Minibinder variants against a Hypocreales glutathione transferase

The target was a glutathione transferase from Hypocreales, possibly a single domain of it: MAPTVLGIVASTRTQRVLLTLEELGIEYDFKVIDLSKGQHHDPEYVRDHHPFAKVPVFQDNGIEIFESRAIARYLAAKHQSHLAPPTGNPEALAVFEQAASVEYAYFEPAVSTLGFELIFKKMFNLGDTDQAVVDQQKTLLKTTLDYYERTLEAQEYLAGKHYSLVDLFHIPWLGFLRNRLQLGEVIDSRKNVAAWAERITQREASKAVSAKAAH

The starting design was a 72-residue minibinder: GEEELDALERLIEEMLRIIREMAAIDPMFRFDEAFLENALREFRENRGTNPMSAAEQLADFQRKAIDIWYAL

A model of the two together, with the target as the first chain:
């Protein structure tokens, strides 16, 4: 029986799950949770599916999981995929989890906060851009990308020589960073980061999810 | 009063204008466009019966918009 994704394609977090399913070649059903209509706050949804009123939620053969990065790890483990390190190898796990933690703790929060300050506030009349916050977050983003640049001197991907979930976790935000935030220079001025971003966004799974988001 | 409600309607209309420009370029903003279209329609339909003040309606709308940003 095909697994089910509850979410909305515009969601960066839903896209992480879709990217993982596409990389693994897994057929799935998609149930739209329309955030524009507040469906993520329906009492039944919160009670039965997502206690924090978010997307996505993933249903697979008697289990239900939320948190996009946890869902991706579940899928890689279930399908014995090289997108995550093998069980029983603590050194590989440590390297993977360190890289994944950098994405979670330093990369996404910086890009998300910049998106809020530079774009979202204007869209919804939430006040003026806080330039001190923008300057701080640009500095943190640059520090993170400098770390990526050094890492990618020695290896083709952030967690090693092969594409992994760590690289995949960035994909939903890379186009936003480059094209919407007008911050493509922070990527393109770092040759290894630029090459890495091109490699991961040109994957067939990445293009497939991008096409679904555009539609 | 009516003056504050007129100002709120104009504000929602301006937000919608901005987001339509963005959605014309990037379809990721289509759900934001739909959210604002629904908000404007509901504001107009319920204007005579809504017990919230204009200030309360704006605060409620902005809270929902922020929630969507962090739920995506």
């Amino acid at each position: 029986m095909a697994p089910t994704v509850l979410g909305i394609v515009a969601s960066t977090r839903t896209q992480r799950v879709l990217l993982t399913l596409e990389e693994l070649g897994i057929e799935y059903d998609f149930k739209v949770i329309d955030l524009s209509k507040g469906q993520h706050h329906d009492p039944e949804y919160v009670r039965d599916h997502h206690p924090f009123a978010k997307v996505p939620v993933f249903q697979d053969n008697g289990i239900e999981i939320f948190e996009s990065r946890a869902i991706a790890r579940y899928l890689a483990a279930k399908h014995q995929s090289h997108l995550a390190p093998p069980t029983g190898n603590p050194e590989a796990l440590a390297v993977f989890e360190q890289a994944a933690s950098v994405e979670y703790a330093y990369f996404e929060p910086a890009v998300s906060t910049l998106g809020f300050e530079l774009i979202f506030k204007k869209m919804f009349n939430l006040g003026d851009t806080d330039q001190a916050v923008v300057d701080q977050q640009k500095t943190l983003l640059k520090t993170t990308l400098d770390y990526y640049e050094r890492t990618l001197e020695a290896q083709e991907y952030l967690a090693g020589k092969h594409y992994s979930l760590v690289d995949l976790f960035h994909i939903p935000w890379l186009g936003f960073l480059r094209n919407r935030l007008q911050l493509g220079e922070v990527i393109d001025s770092r040759k290894n980061v630029a090459a890495w971003a091109e490699r991961i966004t040109q994957r067939e799974a990445s293009k497939a999810v991008s096409a679904k988001a555009a539609h | 009063g009516e003056e504050e409600l007129d100002a709120l309607e104009r504000l929602i209309e301006e937000m919608l204008r901005i987001i339509r420009e963005m959605a014309a370029i990037d379809p990721m903003f289509r759900f934001d466009e739909a959210f604002l279209e629904n908000a404007l329609r509901e504001f107009r339909e319920n204007r005579g019966t809504n017990p919230m003040s204009a200030a309360e309606q704006l605060a409620d709308f902005q809270r929902k918009a922020i929630d969507i940003w962090y739920a995506l």

All structures and binding outcomes described here were predicted by computation, and none was measured in an experiment.

The first step was L72Q, at the binder's C-terminus, where Leu72 lay against target Ser11 and Leu35 and its backbone hydrogen-bonded to Ser11, Thr12 and Arg13. The variant ranked higher, and the mutation was kept. Gln72 gave up the Leu35 and Thr12 contacts, and binder Asp26 lost a salt bridge to target Arg180, but binder Ala71 gained a backbone hydrogen bond with target Val55. A better-seated chain end may explain the gain.

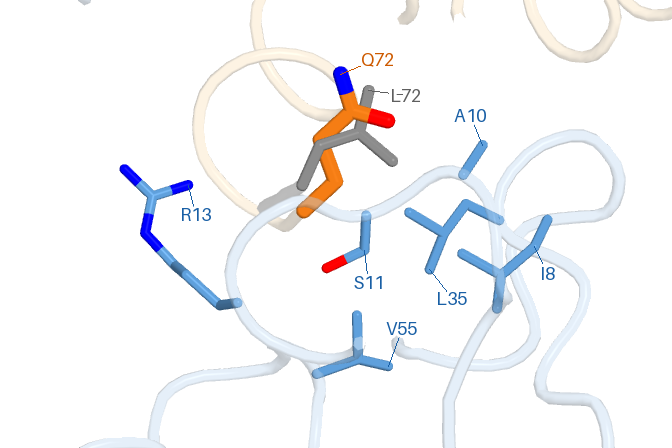
L72Q, with the old side chain in gray, the new one in orange and target residues, including Ser11, Arg13, Leu35 and Val55, in blue. Only one of the repeated predictions is pictured each time, with dashes for its possible hydrogen bonds; only those that persist from model to model count as bonds in the text.

F35M, in the binder's second helix, replaced a ring resting on target Ser36 and Phe124. It ranked level with the best design so far and was not kept. Methionine reached the same residues, suggesting that a flexible hydrophobic chain could stand in for the ring.

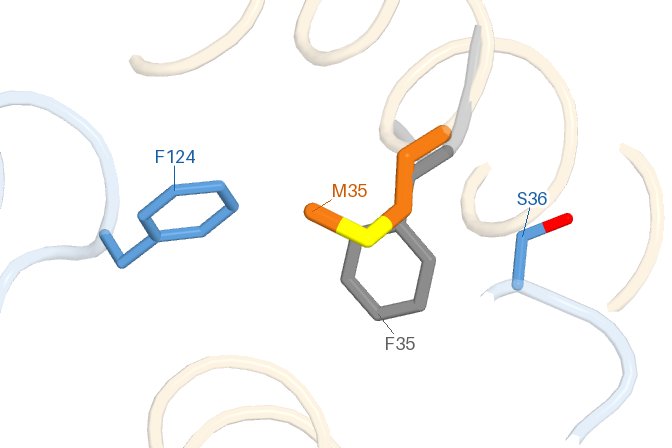
F35M beside target Ser36 and Phe124.

Q72A shortened the terminal glutamine, which touched target Ser11 and made backbone hydrogen bonds to Ser11 and Arg13. The ranking hardly moved, and glutamine stayed. Alanine held on to Ser11 but lost the Arg13 bond, so the glutamine's amide probably contributed little.

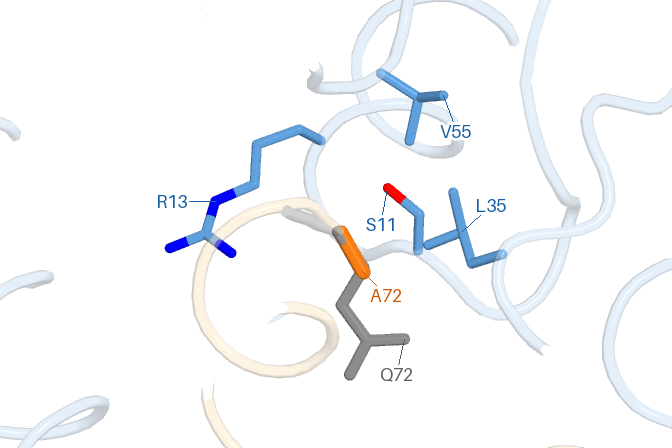
Q72A near target Ser11, Arg13, Leu35 and Val55.

In the binder's third helix, I68W enlarged a residue in contact with target Leu35. This variant ranked about the same and was set aside. Tryptophan extended to target Phe120 and Phe124 as well, while binder Asp26, Pro27 and Gln62 each lost contact elsewhere. The gains and losses may have cancelled.

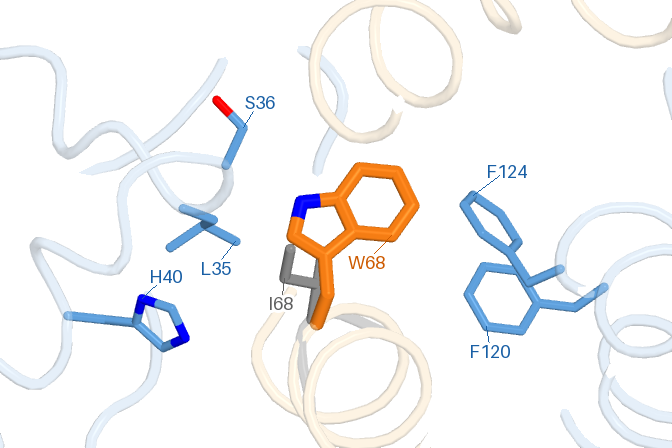
I68W with target Leu35, Phe120 and Phe124.

I66F changed another third-helix isoleucine, this one packed against target Leu126. It ranked lower than the best design so far. The ring left Leu126 for target Phe116 and Phe120, and this aromatic packing apparently suited the site less well than a compact, branched side chain did.

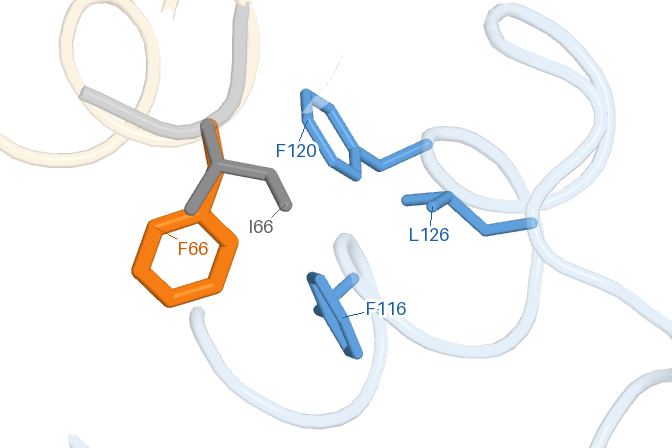
I66F among target Phe116, Phe120 and Leu126.

I66V trimmed the same isoleucine, next to target Leu126, by one carbon. The ranking was essentially unchanged, and isoleucine remained. Valine preserved the Leu126 contact and also met target Phe116, as might be expected of so similar a side chain.

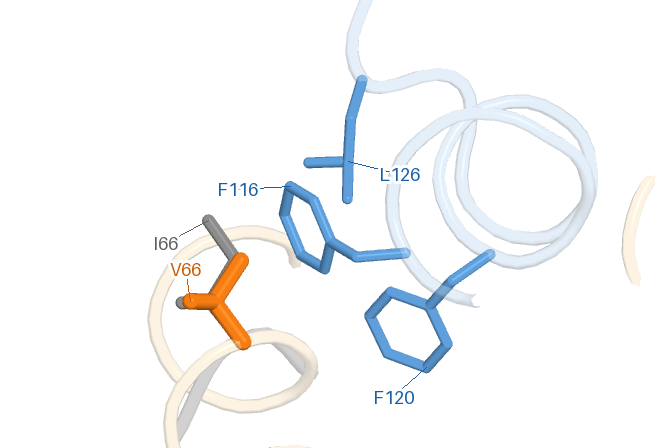
I66V among target Phe116, Phe120 and Leu126.

A71F placed a ring at the end of the third helix, where alanine touched target Lys54 and shared a backbone hydrogen bond with Val55. The result ranked lower. Phenylalanine still touched Lys54, but the Val55 bond disappeared, along with some more distant contacts. Its bulk may have pushed the binder's backbone out of position.

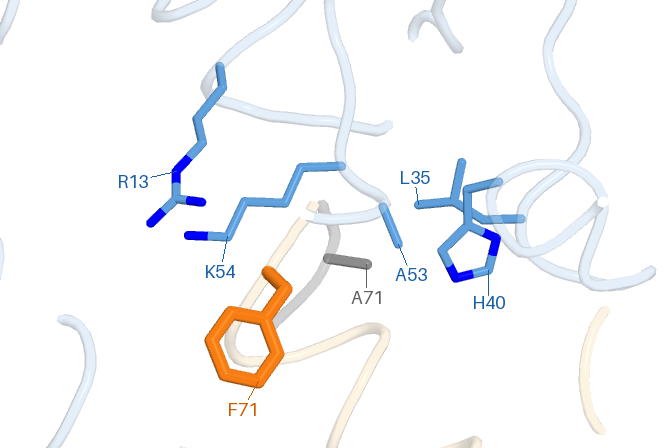
A71F near target His40, Ala53 and Lys54.

P27F altered the loop between the binder's first two helices, where proline sat against target Ala213 and Ala214. It too ranked lower. Phenylalanine met the same alanines, so the contacts did not explain the drop.

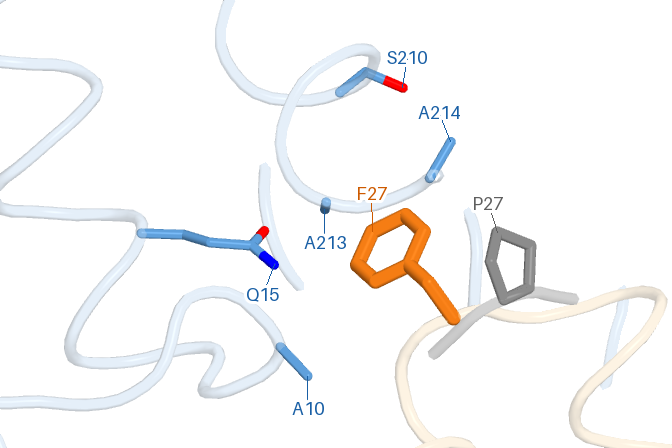
P27F beside target Ala213 and Ala214.

I66N put a polar amide in place of the isoleucine lying on target Leu126. The design ranked lower, and isoleucine was again retained. Asparagine only grazed target Phe116 and Phe120, and binder Gln62 lost its hydrogen bond to the backbone of target Phe124. Taken together, the substitutions at position 66 suggested a preference for a branched aliphatic residue able to stay against Leu126.

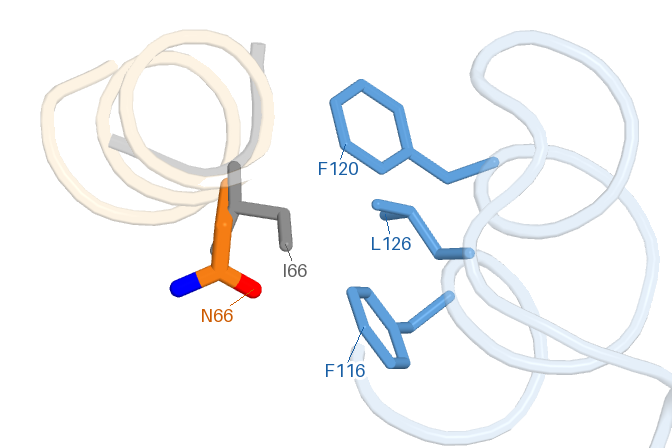
I66N among target Phe116, Phe120 and Leu126.

F31V came near the start of the second helix, where phenylalanine contacted target Ile8, Leu35 and Ser36 in the best design so far. It ranked higher and was carried forward with L72Q. Valine covered the same residues, while binder Asp26 regained its salt bridge to target Arg180, binder Arg30 bonded to the backbone of target His215, and binder Ile66 reached target Phe116. The smaller side chain may have let the surrounding interface settle more closely.

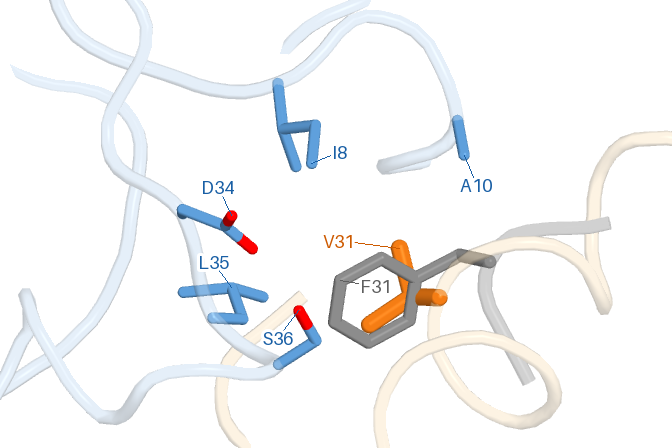
F31V with target Ile8, Leu35 and Ser36.

In the first helix, M15F replaced a methionine that leaned on target Phe124. The variant ranked lower. Although the ring spread across target Met123, Phe124 and Asn125, binder Leu11, Ile19 and Asp32 each lost contact with part of that stretch. A rigid ring seemed to gain its place at its neighbors' expense.

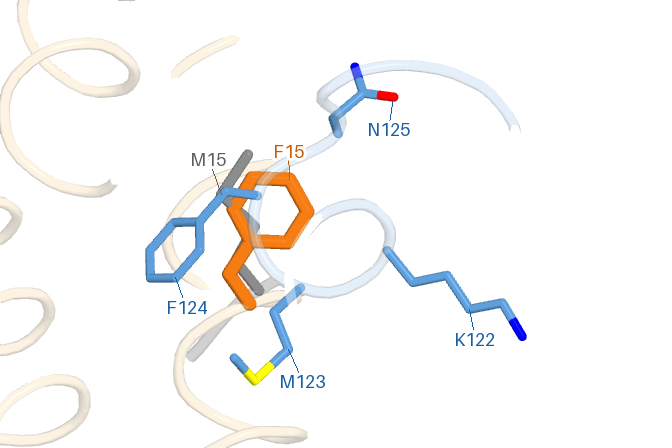
M15F against target Met123, Phe124 and Asn125.

The next step combined M28L, F35T and Y70V. Binder Met28, in the loop, had touched target Trp173 and Phe176, and binder Phe35 had touched target Ser36 and Phe124. Tyr70, in the binder's third helix, had met target Phe116 and made a backbone hydrogen bond to Lys54. The combination ranked far lower. Leucine kept only Phe176, threonine merely brushed Ser36, and valine exchanged the tyrosine's contacts for a backbone bond to target Arg13. Lost packing on the target's aromatic residues was a likely cause, though no single mutation could be blamed.

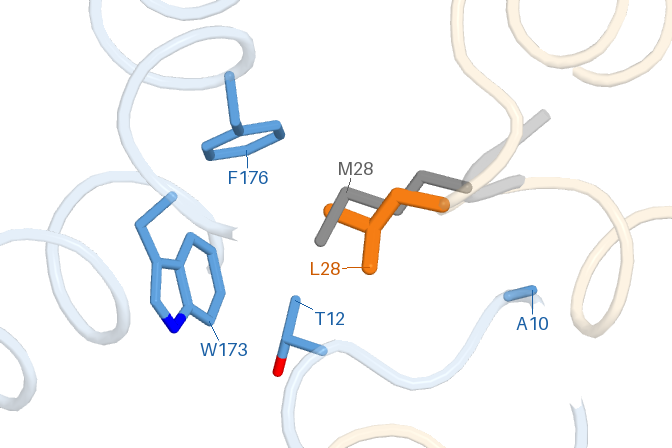
M28L near target Trp173 and Phe176.

M28G, D32F and Q72L were also tried together. Binder Met28 had rested on target Trp173 and Phe176, and Asp32, in the binder's second helix, on target Met123 and Phe124. Binder Gln72 had contacted target Ser11, Thr12, Arg13 and Leu35. The design ranked about level, and none of these mutations was kept. Glycine lost the aromatic partners and scarcely reached target Ala10, phenylalanine added target Phe120, and leucine kept the glutamine's partners. Extra packing at position 32 may have offset the loss at 28.

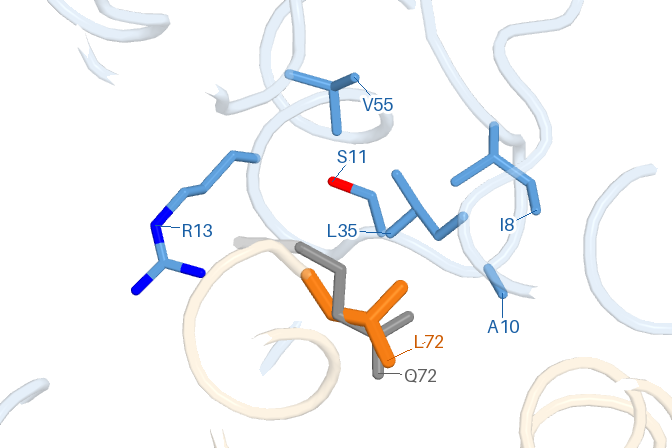
Q72L near target Ser11, Arg13 and Leu35.

Another step joined I19T and V22's predecessor change, M22V, both in the first helix, with Q72A. Binder Ile19 had packed against target Met123 and Phe124, while binder Met22 only skimmed target Ile119 and Met123. The terminal glutamine lay along target Ser11 to Arg13 and Leu35. This variant ranked higher, and all three mutations were carried forward. Threonine kept Met123, valine settled onto Ile119, Met123 and target Arg180, and alanine kept only Ser11. Binder Met15 and Ile18 also reached Met123, although the salt bridge from binder Asp26 was lost. Closer packing of the first helix was a plausible reason, since Q72A alone had been neutral in an earlier background, but the individual effects were not separated.

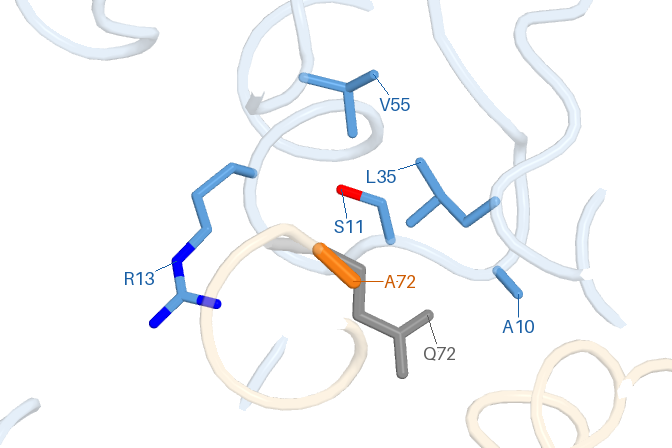
Q72A beside target Ala10, Ser11, Arg13 and Leu35.

P27K introduced a charge at the loop proline next to target Ala213 and Ala214. It ranked on a par with the best design so far and was not adopted. Lysine made only glancing contact with those alanines and target Ala10. Neither proline's rigidity nor its packing therefore seemed essential, even though phenylalanine had been poorly tolerated here.

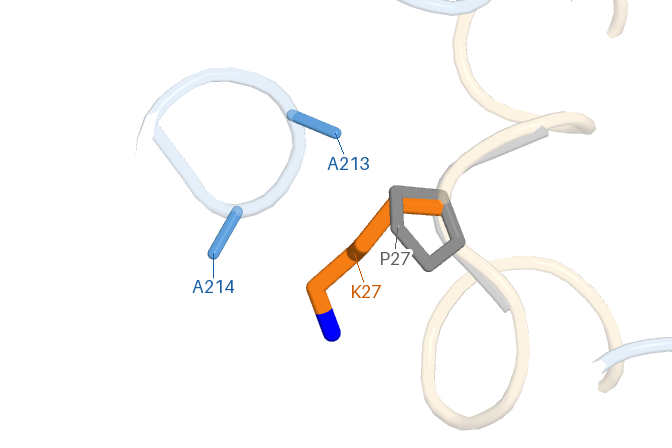
P27K beside target Ala213 and Ala214.

I18E, D32I and W69I changed one residue in each helix. Binder Ile18 had touched target Met123, binder Asp32 had touched target Met123 and Phe124, and binder Trp69 had spanned target Ser112, Gly115, Phe116 and Phe120. Together they ranked lower. Glutamate found no stable partner, Ile32 added Phe120, and Ile69 reached only Phe120 and Phe124. Binder Met15, Thr19 and Val22 also lost packing. Removing the broad indole and charging a hydrophobic face could each have contributed.

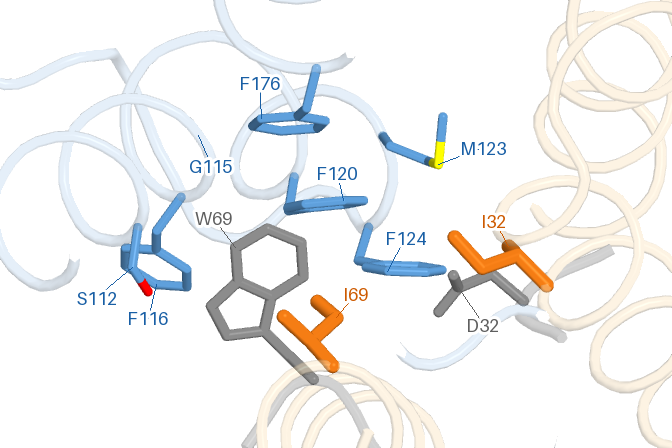
W69I and D32I with target Ser112, Gly115, Phe116, Phe120, Met123 and Phe124.

A71H replaced the alanine that touched target Lys54 and bonded to the backbone of Val55. The ranking held steady, and alanine stayed. Histidine added target His40 and Ala53 and preserved the Val55 bond, though binder Tyr70 and Ala72 each gave up some contact. Compared with A71F, this suggested that a larger residue was acceptable as long as that backbone bond survived.

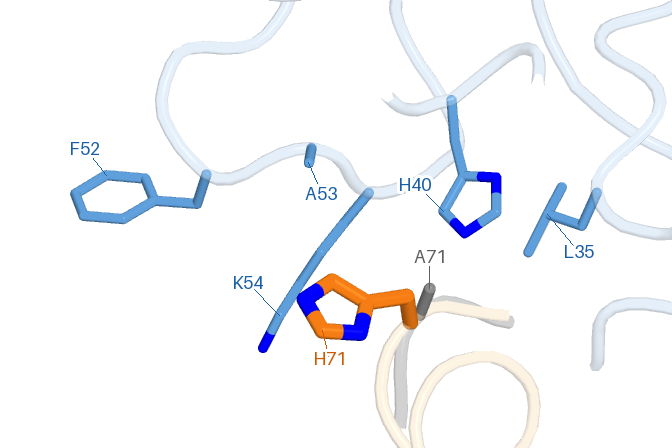
A71H near target His40, Ala53 and Lys54.

T19L, V22I and F35Y enlarged three binder side chains. The threonine had contacted target Met123, the valine target Ile119, Met123 and Arg180, and the phenylalanine target Ser36 and Phe124. The set ranked lower. Leucine and tyrosine kept their predecessors' partners, but isoleucine lost Ile119, and binder Ile18 and Asp32 came away from Met123. Added bulk may have held the first helix off the target, although an effect of the tyrosine hydroxyl could not be excluded.

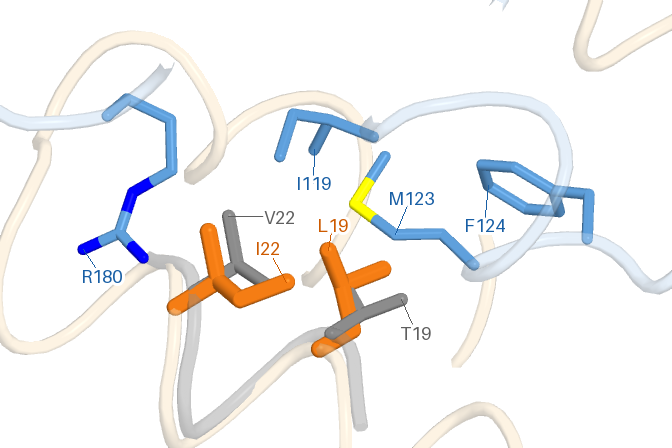
V22I and T19L with target Ile119, Met123, Phe124 and Arg180.

The best design overall carried I19T, M22V, F31V and L72A, had a confidently predicted interface and ranked far higher than the start: GEEELDALERLIEEMLRITREVAAIDPMFRVDEAFLENALREFRENRGTNPMSAAEQLADFQRKAIDIWYAA

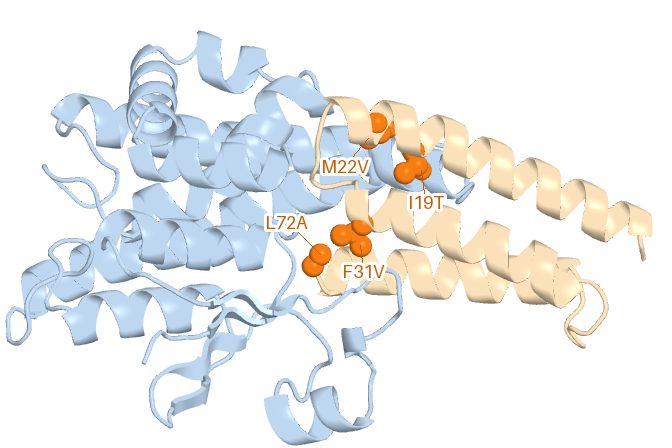
The final complex, with the target in pale blue, the binder in pale orange and side chains that differ from the start as orange spheres.

Overall, the predictions favored a binder that closely covered the target's hydrophobic stretch of Phe116, Ile119, Phe120, Met123, Phe124 and Leu126. Binder Met15, Ile18, Phe29, Phe35, Ile66 and Trp69 supplied much of that cover. Position 15 did better with methionine than phenylalanine, 35 accepted phenylalanine or methionine, and 66 called for isoleucine or valine. Compact residues at 19 and 22 and tryptophan at 69 were also favored, though only on the evidence of combined mutations. Against target Ile8, Leu35 and Ser36, valine was preferred to phenylalanine at binder position 31.

Around that core, the modelled interface was held by hydrogen bonds from binder Arg30 and Gln62 to the target's backbone, from binder Asp67 to target His40 and His41, and from the binder's C-terminal backbone to target Lys54, Val55 and Ser11. Alanine was enough at 71 and 72. The predictions argued against phenylalanine at 15, 27, 66 or 71, asparagine at 66, and stripping packing from 28, 35 and 70 at once. Larger side chains that reached more of the target brought no predicted gain in binding when other binder residues lost contact in exchange.